The target was tRNA (guanine-N(7)-)-methyltransferase from Pseudomonadota.

Target sequence: MHHRTIKSFVLRGGRITPRQQQGLDKWFEFYQLPRQALWDFDDLFERQSDTVVEIGFGMGNSLLTMAKKNPDINYVGIEVHRAGIGSLAADLYDEQLTNVKLVAQDAVDVFKNNIAEVSLSGVQIFFPDPWPKKKHHKRRLIQPEFVHLLVQKIRSGGFIHCATDWQDYAEFMLETLSAEPLLMNRQKDGGYTPKPESRPSTKFETRGQRLGHGVWDLVFVRK

Starting minibinder sequence: DEERRRTLIHFARQLIRRIARRAVGLSPAAVDREHGAEVRIENGELFYRAKIGDRAAAARLREGLERLRRILAELGIPLHYRVEE

Structure prediction before any mutation:
């Protein structure tokens, strides 16, 4: 998986299932945000409500669960992998959800070019690639520059919620988010937070059998 | 079924507005206000009317609406449109 913080944008190909292909070919267009300079979410969702962006939604299980649970929140999912995009588009159609829009573009480019300042209620980044080898840490999505870009798009009182199961990345996330002047850690002791109910449990978290690994959640509030 | 049909009509309305904005080059709100563009749903069918003085913009709008009409027809949803100059 490639670094997501620069101008090179590549949709990831590879083998996909027939259902995922149908999601890409038939349903994605109904959920896709239009190509335009800046989005007006109240207009695009045809209602005034909070808008939350999930970056790197993967196969979409978390985003789908949250959108079903919170019909009054608008969700925008950003992903570059065809399998994930196809799978979620098919699931959104099967579930008849209308509060989710999809973006098949590089997240850094989307935040630079398409998301208006102060237009988001929150941003979620769950289990981003940890790039565990030190030489690859520049490929990590959470970097000071990207965090500073994100906070410009989030309204005062809005949130950034990150989750990871890699301890050294969790430590880097905590340090990076804590250093951003426009963010305040929601956890008063300045540390990690218990899993917010807004984030669905993974299979292993649900069984309580996370062998050898923790999950670290971080929630910061835009000043 | 009827729920799936309502969802597709909901998305079709959004797509029509996007097509109109792209054709006219105005904000979505301006297109709705300035050109009287509105999607009506009657008996499970979509109706769209707009008055576009710019001949090139009207042609672009008709082209986009016709493409959408064909897609919706395959899904069993009639779209009826009139673009007046």
């Amino acid at each position: 998986m490639h670094h997501r913080t620069i101008k090179s944008f590549v949709l990831r190909g590879g083998r996909i299932t027939p259902r995922q292909q149908q999601g890409l070919d038939k349903w994605f267009e109904f959920y896709q945000l239009p190509r335009q300079a800046l989005w007006d979410f109240d207009d695009l969702f045809e209602r005034q409500s909070d808008t939350v962006v999930e970056i790197g939604f993967g196969m979409g299980n978390s985003l789908l669960t949250m959108a079903k649970k919170n019909p009054d929140i608008n969700y925008v999912g950003i992903e570059v992998h065809r399998a994930g995009i196809g799978s979620l588009a098919a699931d959104l159609y099967d579930e008849q959800l209308t509060n989710v829009k999809l973006v098949a573009q590089d997240a850094v480019d989307v935040f630079k070019n398409n998301i208006a300042e102060v237009s988001l209620s929150g941003v979620q980044i769950f289990f981003p690639d940890p790039w565990p080898k030190k030489k690859h840490h520049k490929r990590r999505l959470i970097q000071p520059e990207f965090v500073h870009l994100l906070v410009q798009k989030i309204r005062s009182g809005g949130f950034i919620h990150c989750a990871t199961d890699w301890q050294d990345y969790a430590e880097f996330m905590l340090e990076t988010l804590s250093a951003e002047p426009l963010l305040m850690n929601r956890q008063k002791d300045g540390g990690y937070t218990p899993k917010p109910e807004s984030r669905p449990s993974t299979k292993f978290e649900t069984r309580g059998q996370r062998l050898g690994h923790g999950v670290w959640d971080l929630v910061f509030v835009r000043k | 079924d009827e729920e799936r049909r309502r969802t597709l009509i909901h998305f079709a309305r959004q797509l029509i507005r996007r097509i109109a904005r792209r054709a006219v080059g105005l904000s979505p709100a301006a297109v709705d206000r300035e050109h009287g563009a509105e999607v009506r749903i009657e008996n499970g069918e979509l109706f769209y009317r707009a008055k576009i003085g710019d001949r090139a913009a009207a042609a672009r709008l008709r082209e986009g609406l016709e493409r959408l009409r064909r897609i919706l027809a395959e899904l069993g949803i009639p779209l009826h449109y009139r673009v007046e100059e």

All structures and effects on binding described here were computed rather than measured, and may be mistaken.

The first mutant combined R18→E and R21→A in helix 1 of the binder, and ranked lower than the starting design, which remained the template. R18 had hydrogen-bonded to the backbone of target Q32 and rested against target P34, while R21 had hydrogen-bonded to target Q36. Neither new side chain could donate such a bond, but the mutant could not be placed reliably on the target, and the two effects could not be separated.

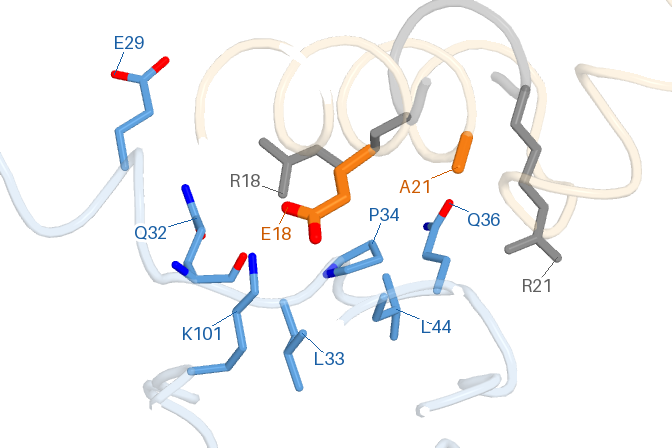
R18→E and R21→A near target Q32, P34 and Q36, with old side chains in gray, new ones in orange and target residues in blue. In every panel, a dashed line is a polar contact in that particular model; the text follows the consensus of the predictions, so the two can differ.

Predicted binding was also weaker with R4→S and R18→M. Binder R4, near the start of helix 1, had lain against target Q96 and hydrogen-bonded to it through its own backbone. Serine offered less surface for packing, and methionine could not reproduce the hydrogen bond of R18. Either loss may have mattered, although no dependable complex emerged to show it.

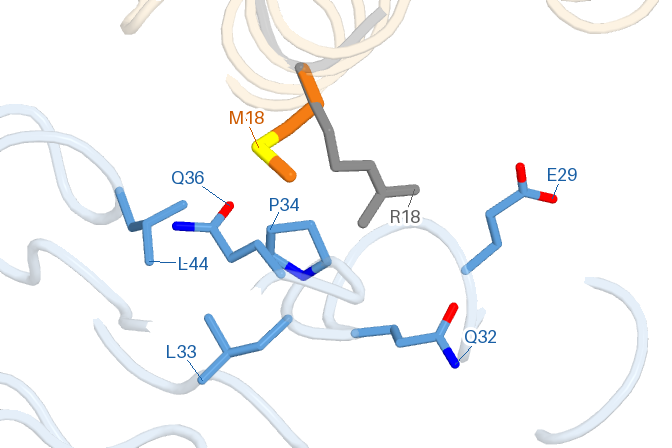
R18→M laid onto the template's pose, near target Q32, P34 and L44.

The single mutation L8→T left the ranking about unchanged and was not retained. The leucine, in helix 1, had contacted the rings of target F30 and Y93. Threonine still reached F30 and used its hydroxyl to hydrogen-bond to Y93. Elsewhere, binder E74 gained a salt bridge with target K26, while binder R4 and Q14 each lost a hydrogen bond, so gains and losses may have cancelled.

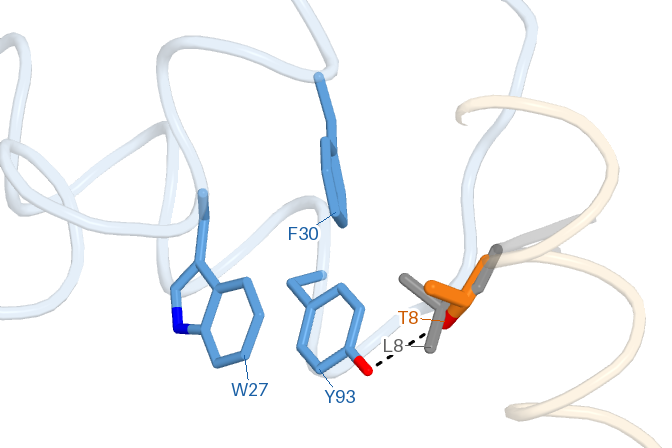
L8→T beside target W27, F30 and Y93.

A mutant carrying R4→Y and F11→Y came out behind in the prediction. Binder F11, midway along helix 1, had sat against target F30, Y31 and T98. Tyrosine added a hydroxyl that this largely aromatic patch may not have accommodated, while the other mutation replaced the flexible arginine beside target Q96 with a rigid ring. The binding mode was too uncertain to support one explanation over the other.

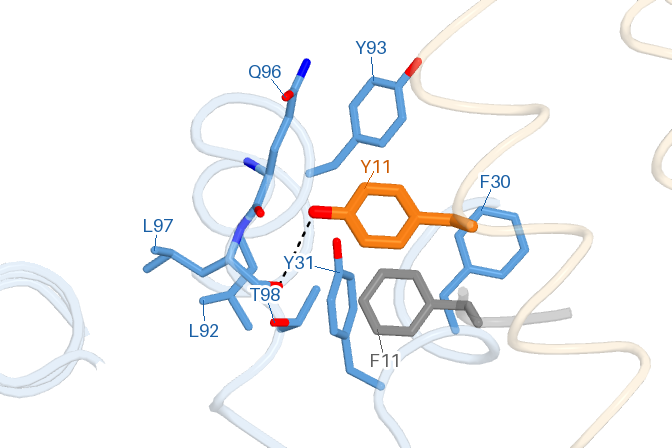
F11→Y among target F30, Y31, Y93 and T98.

R13→A together with I71→V likewise ranked lower. Binder R13 had only grazed target E46, and I71, in helix 3, had scarcely reached target E29 and F30. The mutations removed a positive charge near an acidic residue and shortened a hydrophobic side chain, but such marginal contacts did not readily explain the result, and the mutant had no well-defined position on the target.

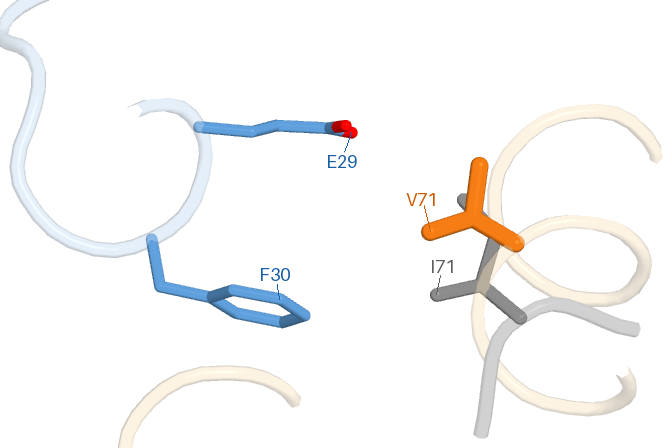
I71→V opposite target E29 and F30.

With I71→L alone, the prediction was level with the template. Leucine, which branches farther from the backbone than isoleucine, settled against target E29. Salt bridges appeared from binder R4 to target D94 and from binder R21 to target D43, while binder Q14 lost its hydrogen bond to the backbone of target L44. These changes brought no net advantage, and the starting design was kept.

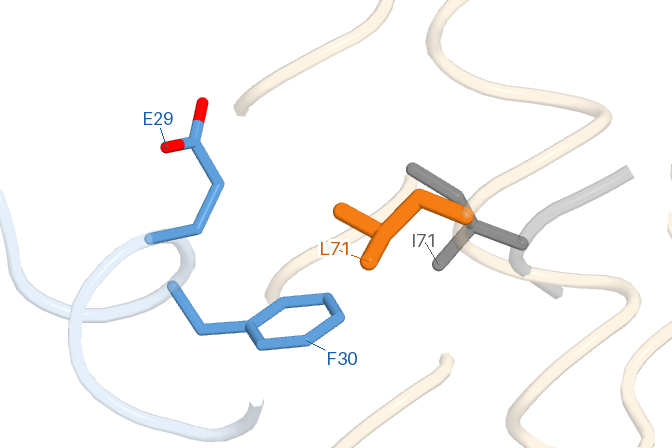
I71→L opposite target E29 and F30.

The pair F11→L and R22→E came out far ahead in the prediction and became the template. L11 preserved the contacts with target F30 and Y31, and binder I71 now also met F30, suggesting that a smaller side chain let both helices settle around that ring. At the end of helix 1, R22 had only brushed target R35, whereas E22 lay against target P34, and the charge reversal plausibly removed a repulsion from R35. Neither mutation was tested alone, so the gain could not be apportioned.

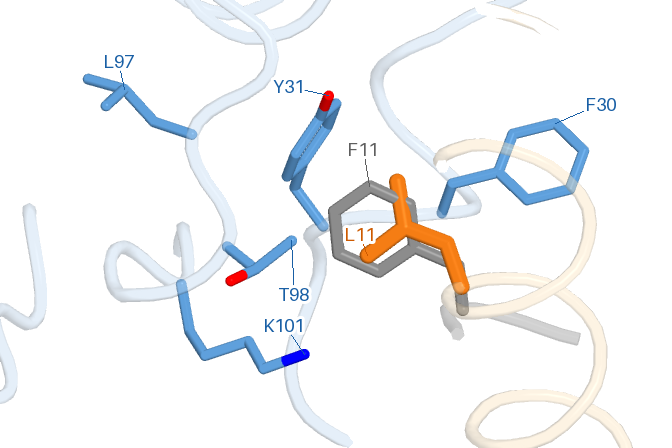
F11→L against target F30, Y31 and T98.

On this template, L8→T with P78→T gave stronger predicted binding, and both were carried forward. Binder position 8 exchanged packing against target W27 and F30 for a hydrogen bond and close contact with target Y93, while binder L68 replaced L75 against F30. Position 78, in a strand of the binder, had no lasting contact with the target before or after. Because L8→T had been neutral earlier, the benefit may have come from its new surroundings or from an indirect effect of replacing the proline.

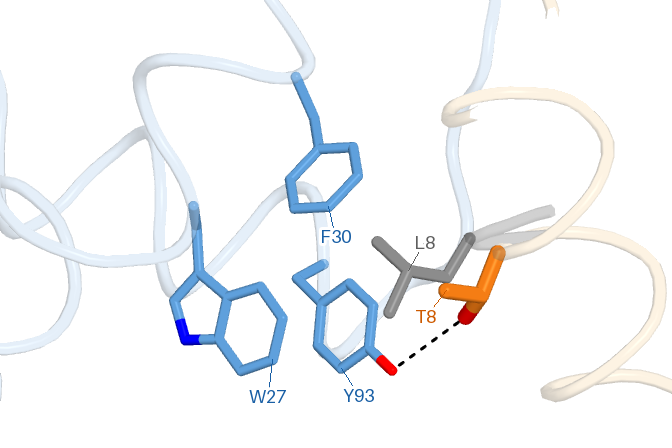
L8→T with target W27, F30 and Y93.

Predicted binding became far weaker with L11→A and L75→H. Binder L11 had covered target F30, Y31 and T98, and L75, in helix 3, had touched target W27. Alanine was probably too short to fill the first site, and histidine may have been too polar for the second. No reliable arrangement of the complex was obtained to confirm either reading.

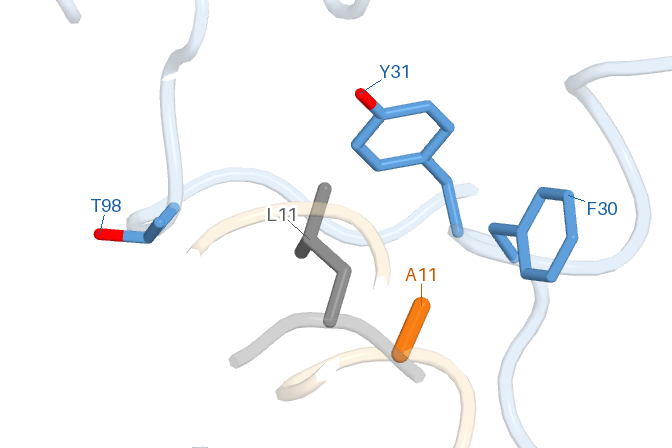
L11→A facing target F30, Y31 and T98.

The mutant with L11→F and L75→K also ranked far lower. Phenylalanine contacted the same target residues as leucine, so any cost there presumably lay in its bulk or shape. K75 left target W27, lay against target F30 and formed a salt bridge with target E29, while binder T8 lost its packing against target Y93. The salt bridge did not rescue the mutant, perhaps because it came with a charge beside an aromatic surface, though the share of each mutation remained unknown.

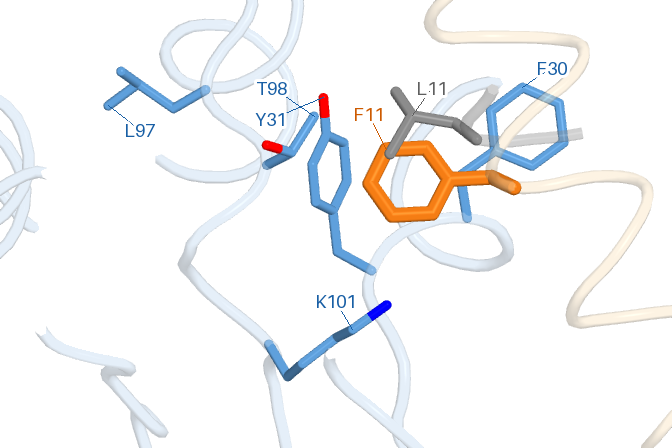
L11→F facing target F30, Y31 and T98.

E3→R and R18→M made no appreciable difference to predicted binding and were set aside. Binder position 3 stayed at the fringe of the interface, near target Q96. M18 gave up the arginine's hydrogen bonds to the backbone of target E29 and Q32, but kept contact with target P34 and reached target L44. Nonpolar packing thus seemed able to stand in for those bonds, at least in this template.

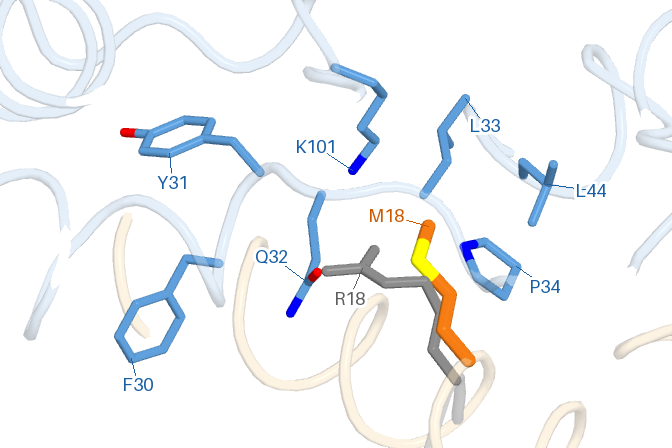
R18→M near target Q32, P34 and L44.

Introducing E3→H and Q14→E put the mutant behind in the prediction. Binder H3, like the glutamate before it, hardly engaged target Q96, making position 14 the likelier cause. The amide of binder Q14, both a donor and an acceptor, had hydrogen-bonded to the oppositely charged target residues E46 and K101. Glutamate formed a salt bridge with K101 but brought a negative charge close to E46, a repulsion that probably outweighed the attraction.

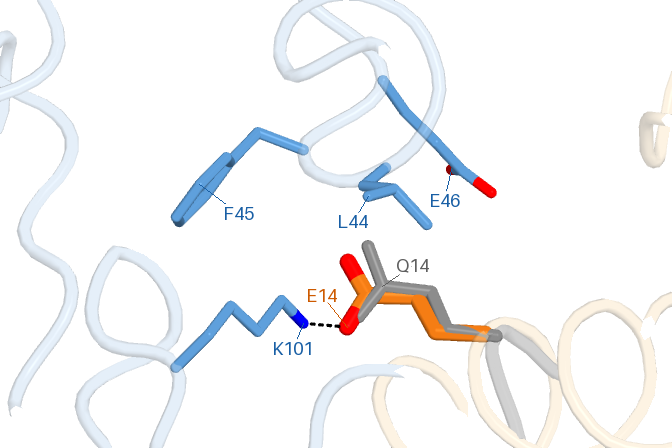
Q14→E beside target E46 and K101.

L15→S combined with I71→L ranked higher and was adopted as the template. Binder L15 had leaned on target E29 and F30, whereas the small, polar serine hydrogen-bonded to the backbone of E29. Binder position 71, previously against F30 alone, now spanned target K26, E29 and F30, although the salt bridge from binder R67 to E29 was lost. Since I71→L had been neutral in the starting design, the serine may have made room for it, but the intervening mutations could also have contributed.

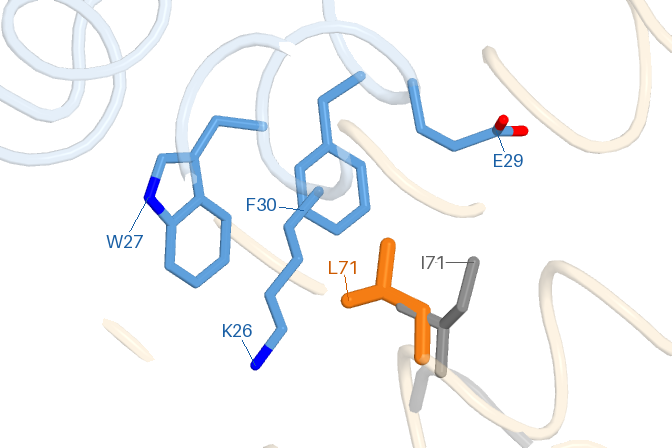
I71→L alongside target K26, E29 and F30.

A mutant bearing R17→N and P28→H ranked about even with the template and was not taken forward. Binder R17 had formed salt bridges with target D43 and E46, whereas the shorter, neutral asparagine only just reached E46. In helix 2, histidine largely lost the proline's contact with target D43. The contacts did not explain why these losses cost so little, though salt bridges exposed to water often contribute only modestly.

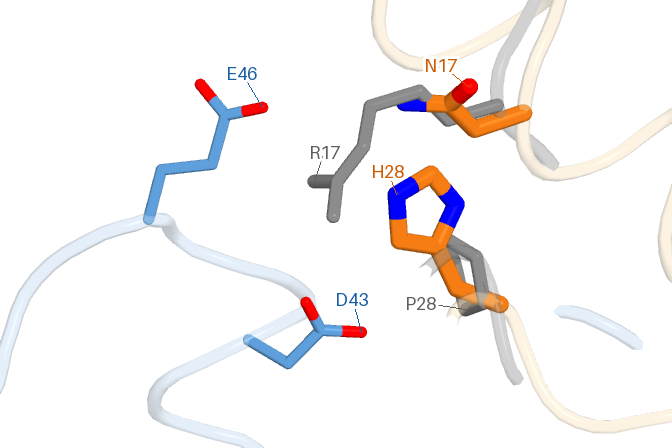
R17→N and P28→H near target D43 and E46.

R21→A on its own strengthened predicted binding and was retained. Alanine kept the contact with target P34 but lost the arginine's hydrogen bond to the backbone of target L38, and binder P28 now also packed against P34. Several polar contacts disappeared elsewhere, so the gain may have reflected a closer fit around the target proline. The result also pointed to R18→E as the likelier liability in the first mutant, although the templates differed.

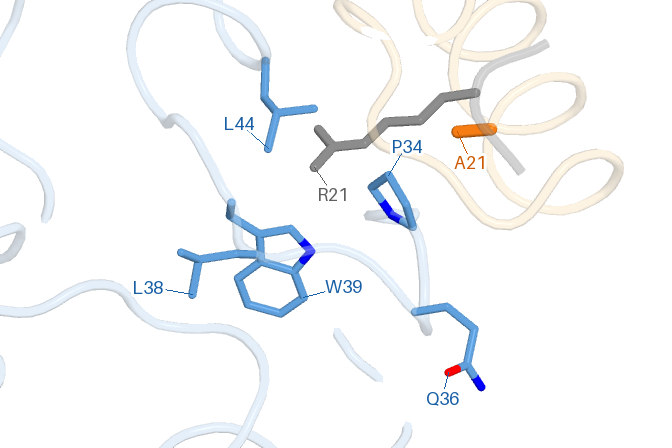
R21→A near target P34, Q36 and L38.

The best design of the series thus carried L8→T, F11→L, L15→S, R21→A, R22→E, I71→L and P78→T. It ranked far higher than the starting design, and its interface was predicted with confidence.

Final sequence: DEERRRTTIHLARQSIRRIAAEAVGLSPAAVDREHGAEVRIENGELFYRAKIGDRAAAARLREGLERLRRLLAELGITLHYRVEE

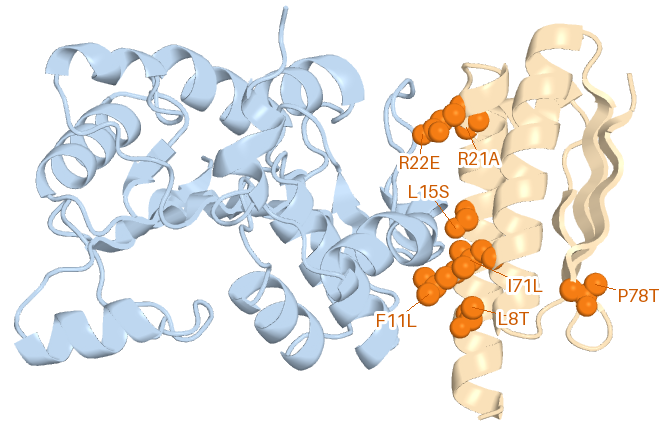
The final complex, with the target in pale blue, the binder in pale orange and side chains that differ from the start as orange spheres.

Taken together, the predictions favored a binder that surrounded target F30 and its neighbors W27 and Y31 with medium-sized aliphatic side chains, chiefly leucines at binder positions 11, 71, 72 and 75. Small hydroxyl-bearing residues suited the edge of this patch, with binder T8 against target F30 and binder S15 bonded to the backbone of target E29, although both entered alongside other mutations. Around target P34, the preferred arrangement was alanine at binder position 21, a long side chain such as arginine or methionine at 18, and glutamate at 22, which finally paired with target R35. A neutral amide at binder position 14 matched target E46 and K101, and binder R4 held the backbone of target Y93 and D94, whereas the salt bridges of binder R17 appeared dispensable. The predictions disfavored mutants with an aromatic residue or alanine at binder position 11, histidine or lysine at 75, glutamate at 14 or 18, serine or tyrosine at 4, or alanine at 13 with valine at 71, each of these cautions resting on paired mutations.